Engineer: The target is a CYTH domain-containing protein from Rhodospirillales.

Target sequence: MSFEIERRFLVCQDVHRLCVDGDRILQGYFSFDGQSKIRIRTRGDEAFLTIKGPRHGVTRTEYERNIPVPLAAAMLSRLPWNRLIQKTRYIIPHDGMDWEIDVFEGLNAGLIIAEIELAHAEQEITLPPWIGREVTYDDRYGNSNLSVDPISAWVRAA

Starting minibinder: DDDDDDDDDEELIKFLKKIIKFLKELMDDVKEEYEEAKKKGDGDNKKKGSDQRELIKELAEIIKELKKWIREIAEKRRRR

This is the structural model for those sequences.
């Protein structure tokens, strides 16, 4: 796979009326040595097994295979339900670019993350008015982290 | 460094072997779950058994693909 350049933002305003025809995603992670993971994801009527190998510099070995939905369901049922990510992904066009809006459910309910893929790191973008704080480099908002430390558990201190 | 390439390949092979072990254990679990359901005397066991055999078949195919990947890495190393 090629490298992706993405920026991530919290969504600070109600985008509900823009979110039409989203894909429901259910996903989970099997971890082996803290760094290497199998990701199982269902998205709409498709399912995927992704093997994420050790990271070496800018490269990370990935293997991705489409799998039958029943196999994905069987694998996901072996994870504790509180380790699953449930979200719906919508595509919202703005100023010539497509934004991916993930509306989380379950233990991460209330979280909405917008992502935008860039052609290069310094590409200028027009931020939609519903964009809030950028969280590109905040690892807490990564899906694998959210599967073990959901926002319902963050809490408290502030 | 040329040495980094050899270390990366060997680490990848070790990782793939761990994945294969995990998938084999999952296949065993699927077989065991079928046998436990059969002991309960559920009248739907015939259909459930067919579904489980299909899952086992798909897992076996993934394992076959990963073993092929390991062989390809090993062959690449021999040609260097």
């Amino acid at each position: 796979m090629s490298f992706e350049i993405e920026r991530r933002f919290l969504v600070c305003q109600d985008v509900h009326r823009l979110c039409v025809d989203g894909d429901r995603i259910l996903q989970g992670y099997f971890s082996f040595d803290g760094q290497s993971k199998i990701r199982i994801r269902t998205r709409g009527d498709e399912a995927f097994l992704t093997i994420k190998g050790p990271r070496h510099g800018v490269t990370r070995t990935e293997y991705e295979r489409n799998i039958p939905v029943p196999l994905a369901a069987a694998m996901l049922s072996r994870l504790p339900w509180n380790r699953l990510i449930q979200k719906t992904r919508y595509i919202i066009p703005h100023d010539g670019m497509d934004w991916e809006i993930d509306v989380f459910e379950g233990l991460n309910a209330g979280l909405i993350i917008a992502e935008i893929e860039l052609a290069h790191a310094e590409q200028e973008i027009t931020l939609p008015p519903w964009i809030g704080r950028e969280v590109t480099y905040d690892d807490r908002y990564g899906n694998s982290n959210l599967s073990v430390d959901p926002i319902s558990a963050w809490v408290r201190a502030a | 460094d040329d040495d980094d390439d050899d270390d990366d390949d060997e680490e990848l092979i070790k990782f793939l072997k761990k994945i294969i072990k995990f998938l084999k254990e999952l296949m065993d679990d699927v077989k065991e779950e079928y046998e436990e359901a059969k002991k309960k005397g559920d009248g739907d066991n015939k259909k459930k058994g067919s579904d489980q055999r299909e899952l086992i078949k798909e897992l076996a195919e993934i394992i076959k693909e990963l073993k092929k990947w390991i062989r390809e890495i090993a062959e690449k190393r021999r040609r260097r």

Analyst: All structures and effects here come from computational prediction, not measurement.

Engineer: The starting design is the baseline. What do Ile19Leu, Phe22Ile and Glu65Arg do? In the binder's first helix, Ile19 touches target Phe32, Ile38 and Ile51, and Phe22 touches target Phe30, Phe32 and Ile38. In its second, Glu65 hydrogen-bonds to target Tyr63 and pairs with target Arg65.

Analyst: The modelled interface deteriorates sharply, leaving no reliable placement. Reshaping two hydrophobic contacts could contribute, as could setting arginine against arginine.

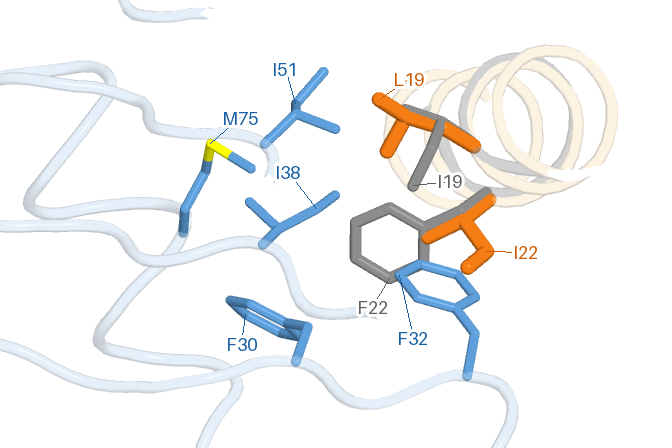
Phe22Ile and Ile19Leu near target Phe30, Phe32, Ile38 and Ile51, with old side chains gray, new ones orange and target residues blue. In every panel, a dashed line is a polar contact in that particular model; only those that persist from model to model count as bonds in the text.

Engineer: What about Phe15His, Ile19Asp and Phe22Val? Binder Phe15, also in the first helix, lies against target Ser36, Ile51, Lys52 and Gly53.

Analyst: The design ranks far lower, and its position is uncertain. Together these replacements probably strip too much nonpolar surface from the helix while putting a charge beside hydrophobic residues.

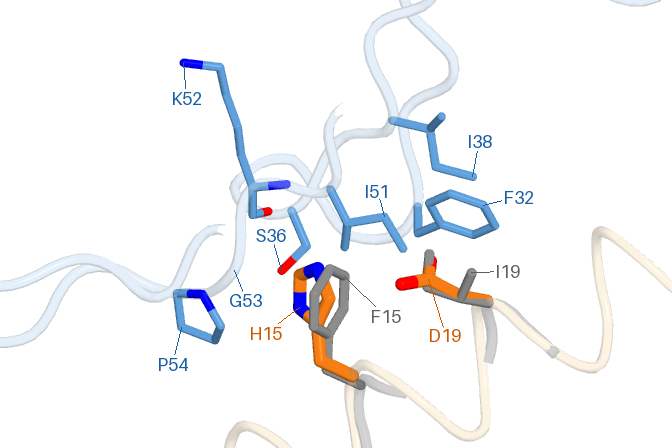
Phe15His and Ile19Asp near target Phe32, Ser36, Ile38 and Ile51.

Engineer: And Leu26Asp alone? That first-helix leucine rests on Met75 and Arg78 in a target helix.

Analyst: It is expected to reduce affinity greatly, and no dependable pose emerges. Aspartate could in principle pair with arginine, but this spot apparently needs nonpolar cover for the methionine and the arginine's stem.

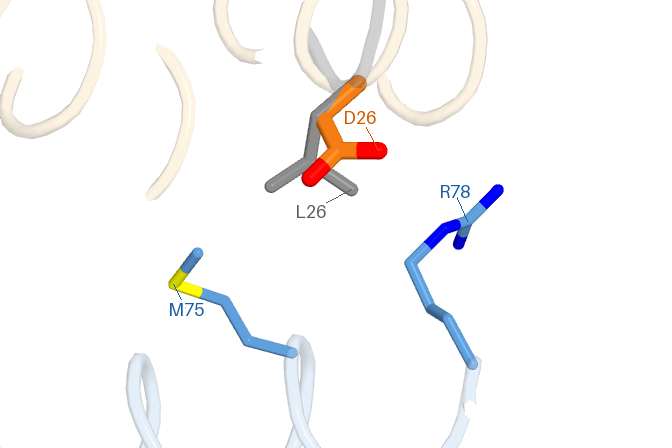
Leu26Asp beside target Met75 and Arg78.

Engineer: How does Ile62Ser fare? In the binder's second helix, Ile62 leans on Arg65 of a target strand.

Analyst: Much lower in the ranking, with the docking unresolved. Serine is small and polar, so it likely cannot replace isoleucine's packing along the arginine.

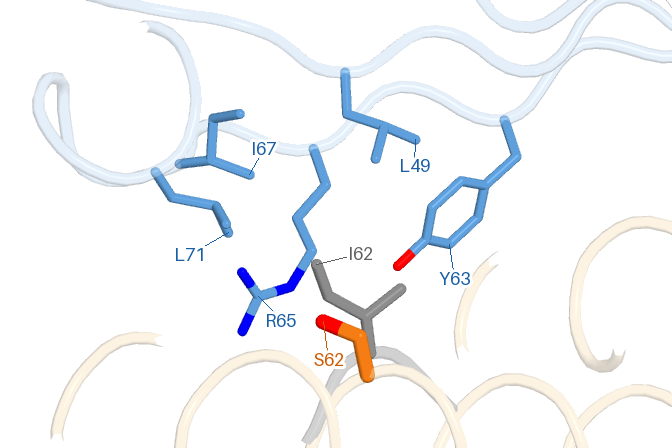
Ile62Ser near target Tyr63, Arg65 and Ile67.

Engineer: Suppose Ile62Val comes with Asp8Ser and Glu65Trp. Binder Asp8, early in the first helix, hydrogen-bonds to His56 in a target loop, while the other two positions meet target Arg65.

Analyst: The modelled interface deteriorates badly, and the binder has no clear seat. Tryptophan cannot make the salt bridge and valine offers less surface, but the effects cannot be separated.

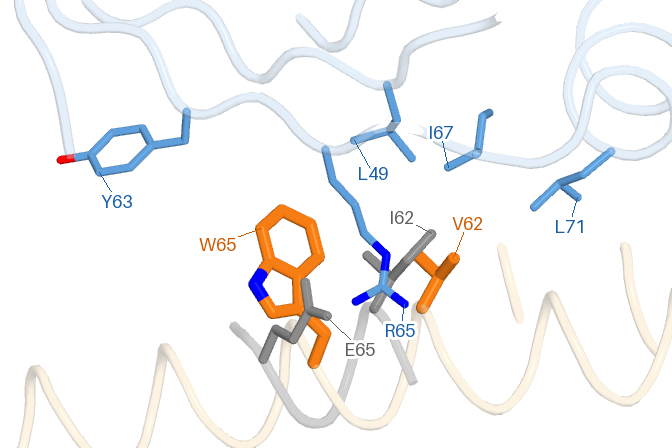
Glu65Trp and Ile62Val near target Tyr63 and Arg65.

Engineer: What does Ile62Met do by itself at that Arg65 contact?

Analyst: It ranks lower, a smaller drop than with serine, though the pose is again uncertain. Methionine's nonpolar character may help, while its flexible chain may fit less well than branched isoleucine.

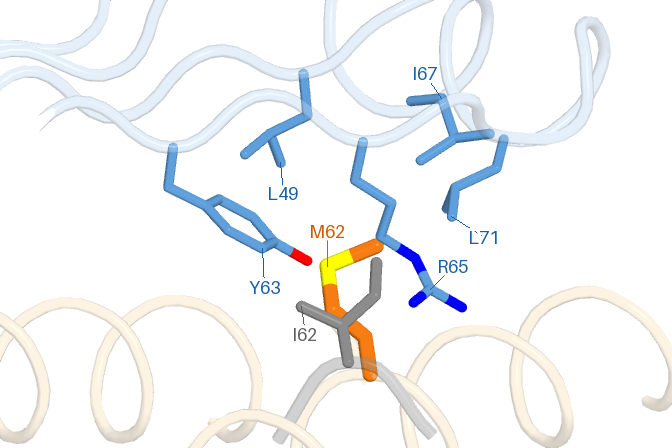
Ile62Met near target Tyr63, Arg65 and Ile67.

Engineer: Take Glu11Thr, Leu55Phe and Leu66Asn. First-helix Glu11 touches target Pro54. In the second helix, Leu55 meets target Pro70 and Leu71, and Leu66 meets target Ile51 and Tyr63.

Analyst: A large reduction in affinity is expected, and no trustworthy complex is predicted. The ring might crowd the target helix, or asparagine might suit its nonpolar neighbours poorly.

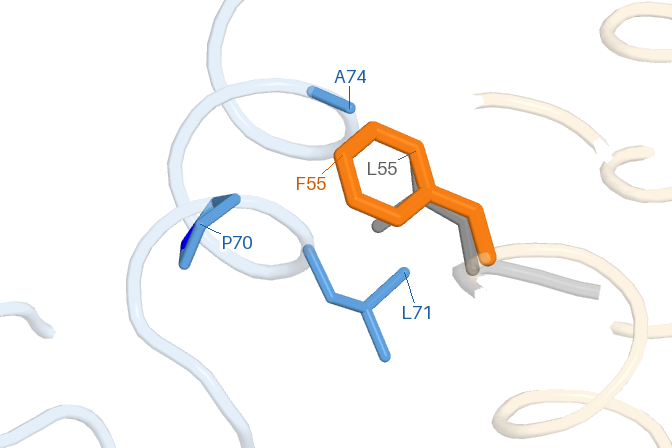
Leu55Phe beside target Pro70, Leu71 and Ala74.

Engineer: What about Glu33Leu, Glu58Leu and Leu66Lys? Binder Glu33, in the first helix, pairs with target Arg78. Glu58, in the second, pairs with target Arg65 and touches Pro68.

Analyst: This ranks far below the baseline, without a settled pose. Removing two acids and adding a lysine probably makes a poor match for an arginine-bearing surface.

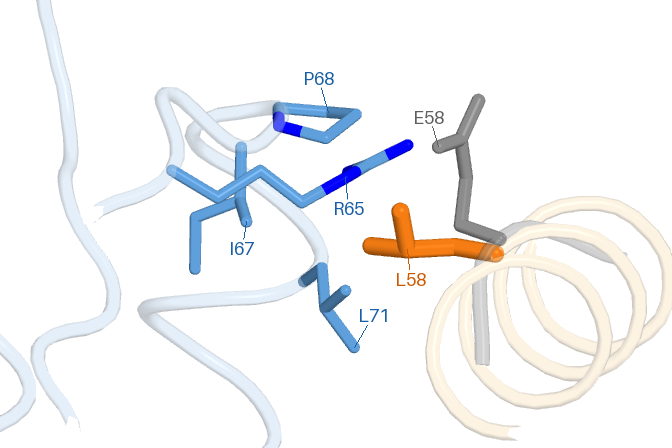
Glu58Leu near target Arg65, Ile67, Pro68 and Leu71.

Engineer: And Asp8Ile, Phe22His and Glu58Asp, at the contacts with target His56, the aromatic patch and Arg65, respectively?

Analyst: The modelled interface deteriorates severely, and the arrangement is unreliable. Histidine keeps a ring but is more polar, which may suit the target's phenylalanines poorly. The other replacements could also contribute.

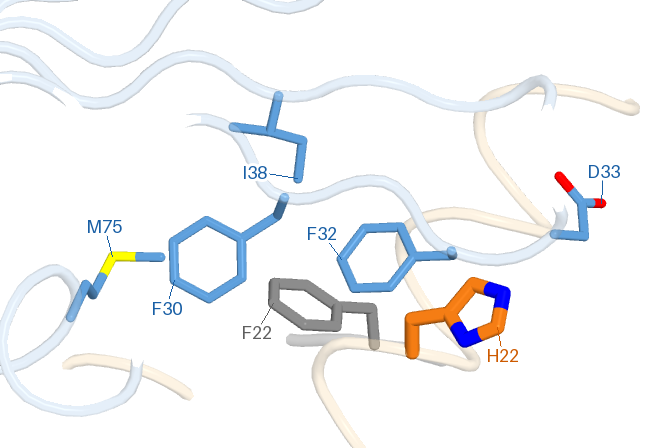
Phe22His near target Phe30, Phe32, Ile38 and Met75.

Engineer: What if Glu58Asp accompanies Glu11Lys and Leu12Ala? Binder Leu12 touches target Thr61, and its neighbour Glu11 touches Pro54.

Analyst: That design ranks lower. Binder Lys11 only grazes target Pro54, Ala12 has no lasting contact, and Asp58 keeps Pro68 but loses the Arg65 salt bridge. The shorter acid probably lacks reach, though any of these losses could matter.

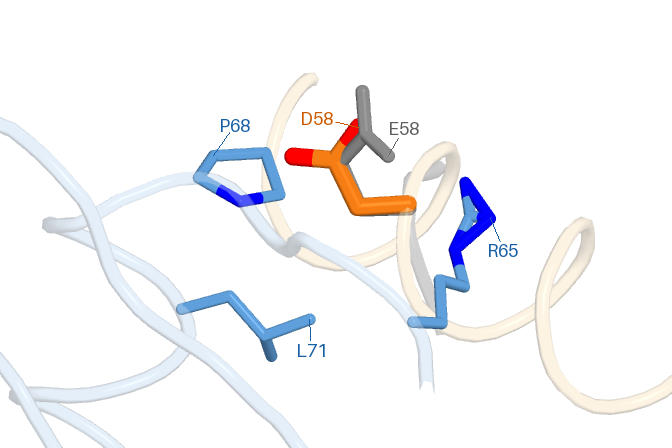
Glu58Asp near target Arg65, Pro68 and Leu71.

Engineer: How about Asp8Leu, Phe15Tyr and Glu65Thr? The old residues contact, in turn, target His56, the stretch around Ile51, and Tyr63 with Arg65.

Analyst: They are expected to reduce affinity substantially, and the binder's placement is doubtful. Two polar anchors are replaced, and tyrosine's hydroxyl may be hard to accommodate.

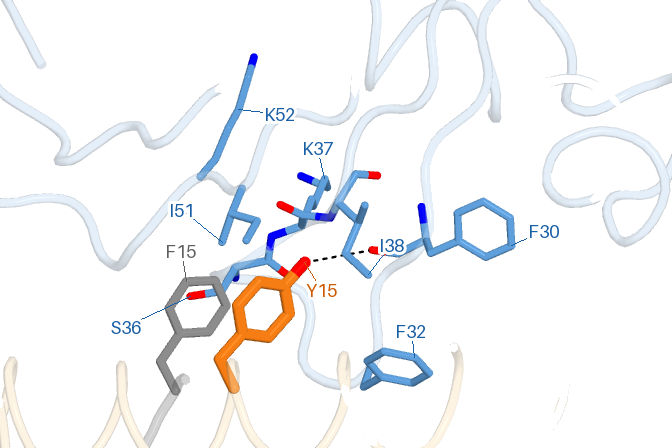
Phe15Tyr near target Phe32, Ser36, Ile38 and Ile51.

Engineer: What does Val30Phe do? This first-helix binder valine has no consistent contact with the target.

Analyst: The modelled interface improves greatly, and this becomes the baseline. The binder's new Phe30 lies against target Ala74 and Arg78. The ring likely spans a gap that valine cannot, extending the packing beside binder Leu26.

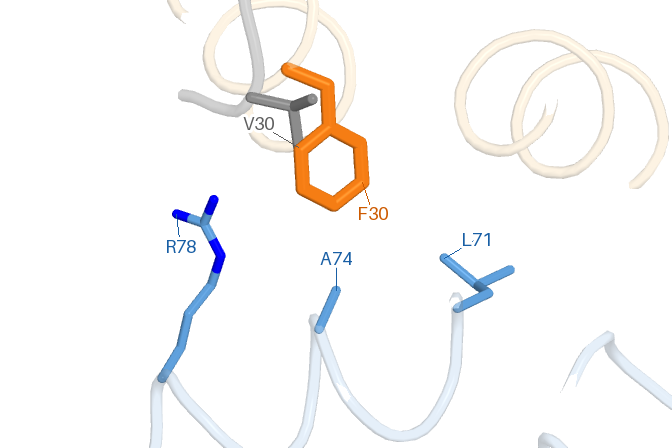
Val30Phe near target Leu71, Ala74 and Arg78.

Engineer: On that baseline, what about Phe22Asp, Glu65Tyr and Leu66Ala? Binder Phe22 covers the aromatic patch, Glu65 engages target Tyr63 and Arg65, and Leu66 touches target Ile51 and Tyr63.

Analyst: The ranking falls far lower, with no convincing pose. A charge in the hydrophobic patch and a lost salt bridge are plausible causes, but neither is isolated.

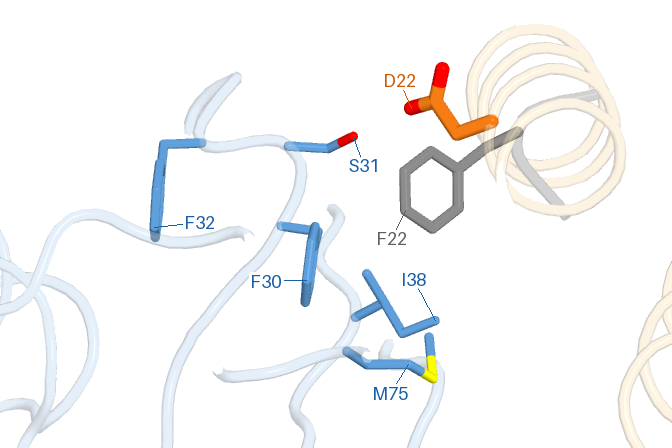
Phe22Asp near target Phe30, Phe32, Ile38 and Met75.

Engineer: And Asp29Met, Leu59His and Ile62Val? First-helix Asp29 pairs with target Arg78, while second-helix Leu59 and Ile62 touch target Leu71 and Arg65, respectively.

Analyst: Affinity is expected to drop steeply, and the docking is unclear. The combination may cost both a charge pair and close nonpolar packing.

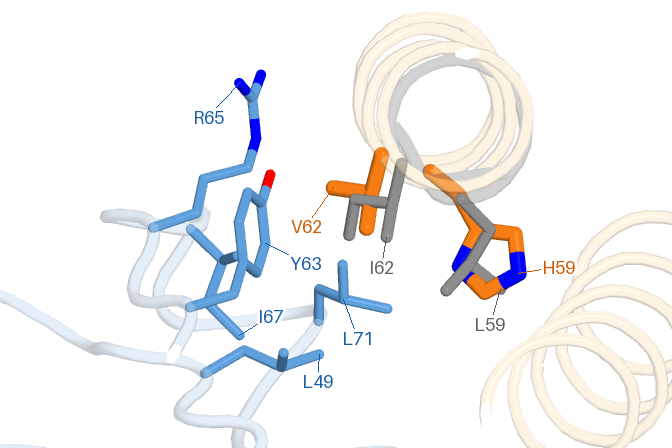
Ile62Val and Leu59His near target Arg65, Ile67 and Leu71.

Engineer: Consider Phe30Asp, Leu59Tyr and Ile62Tyr. The binder's Phe30 covers target Ala74 and Arg78, and the other two face target Leu71 and Arg65.

Analyst: The modelled interface deteriorates drastically, leaving no credible placement. The helpful ring is gone, and two tyrosines may be too bulky for the second helix's contact face.

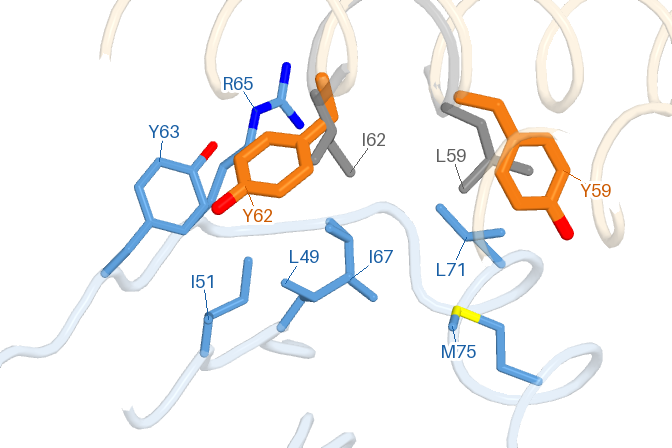
Ile62Tyr and Leu59Tyr near target Tyr63, Arg65, Leu71 and Met75.

Engineer: What happens with Lys18Ala, Phe22Met and Ile62Val? First-helix Lys18 forms a salt bridge with Asp33 in a target loop, and the others meet the aromatic patch and target Arg65.

Analyst: It ranks much lower. Binder Ala18 loses the bridge and merely brushes target Phe32, while Met22 and Val62 keep their predecessors' partners. The missing charge pair may matter, as may a looser fit against the same residues.

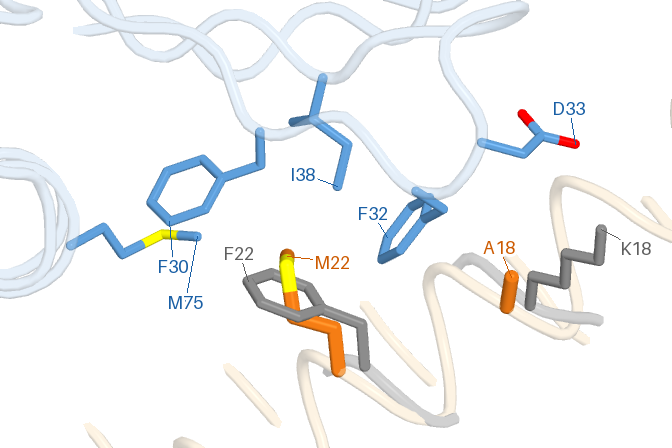
Phe22Met and Lys18Ala near target Phe30, Phe32, Asp33 and Ile38.

Engineer: And Glu58His alone, where the binder's glutamate meets target Arg65 and Pro68?

Analyst: It is expected to reduce affinity. Histidine still touches Pro68 but makes no salt bridge. As with aspartate, this suggests that a long acidic side chain suits the position.

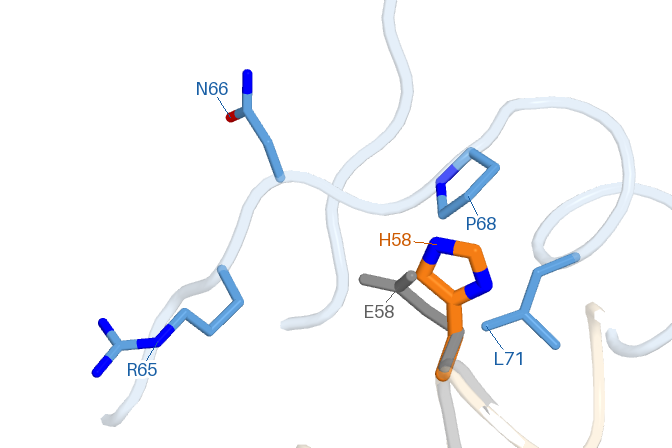
Glu58His near target Arg65, Pro68 and Leu71.

Engineer: What about Phe15Leu, Leu66Ala and Trp69Glu? Binder Phe15 touches target Ser36 and Ile51 through Gly53, Leu66 touches target Ile51 and Tyr63, and second-helix Trp69 touches target Thr61 and Tyr63.

Analyst: The modelled interface improves, making this the baseline, and the binder shifts. Its Leu15 leaves target Ser36, keeps Ile51 through Gly53, and gains Thr61 and Glu62. Binder Ala66 has no persistent contact, while Glu69 touches and hydrogen-bonds to target Tyr63.

Elsewhere, binder Glu11 gains a hydrogen bond to target Thr61, and Leu12 reaches Tyr63. Binder Asp8 leaves target His56, and Ile19 leaves Phe32 and Ile38. Smaller side chains may let the helices settle differently on the strands, but no single replacement can be credited.

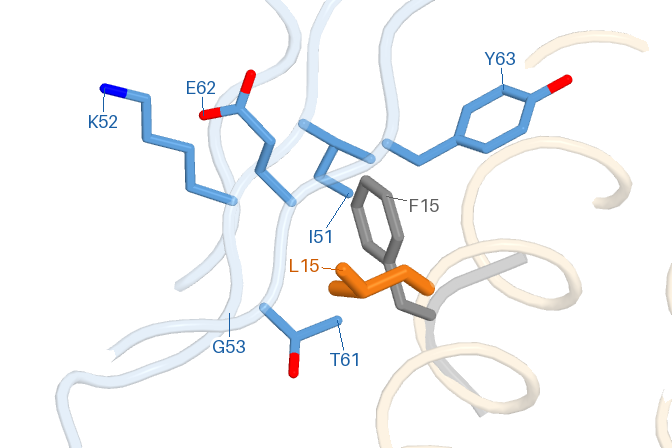
Phe15Leu near target Ile51, Lys52, Gly53, Thr61 and Glu62.

Engineer: How does Glu65Asp compare? In this baseline, binder Glu65 pairs with target Arg65.

Analyst: It ranks about level, so the baseline keeps glutamate. Aspartate retains the salt bridge, suggesting that charge matters more than length here.

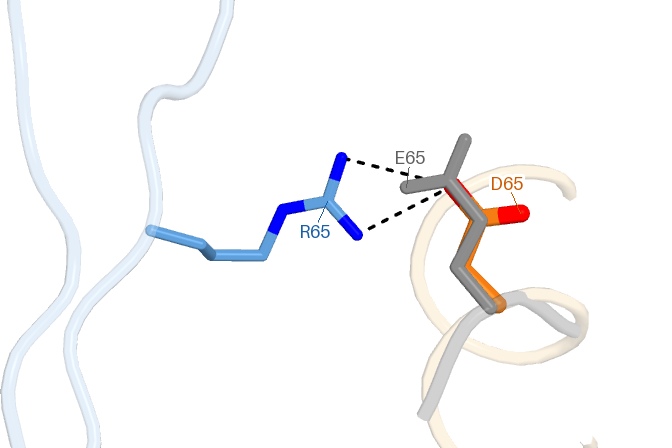
Glu65Asp beside target Arg65.

Engineer: Which design is best overall, and what does this target want?

Analyst: The best carries Phe15Leu, Val30Phe, Leu66Ala and Trp69Glu. It ranks far higher than the start and has a confidently predicted interface.

Final sequence: DDDDDDDDDEELIKLLKKIIKFLKELMDDFKEEYEEAKKKGDGDNKKKGSDQRELIKELAEIIKEAKKEIREIAEKRRRR

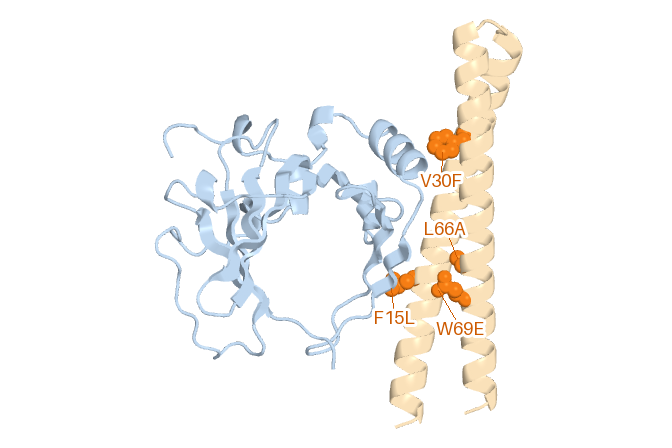
The whole final complex, with the target pale blue, the binder pale orange and the changed side chains as orange spheres.

Analyst: The predictions favor a hydrophobic face across both binder helices. Leu15 and Ile19 cover target Ile51, Phe22 meets the aromatic patch, and Leu55 and Leu59 cover target Leu71. Single replacements give the clearest support to leucine at binder position 26 against target Met75 and Arg78, phenylalanine at 30 against Arg78, and isoleucine at 62 against Arg65.

Around that face, they favor complementary polar groups: binder Asp29 and Glu33 for target Arg78, Lys18 for target Asp33, either acid at 65 for target Arg65, and Glu11 and Glu69 for target Thr61 and Tyr63. Glutamate is preferred to histidine at binder position 58, although its salt bridge is absent from the final pose.

They disfavor aspartate at binder position 26 and serine or methionine at 62. Polar residues at 19, 22 or 59 and the removal of charge pairs also look unfavorable, though that evidence comes largely from combined replacements. Added bulk appears useful where it fills a gap, as at 30, while 15, 66 and 69 accept smaller side chains when changed together.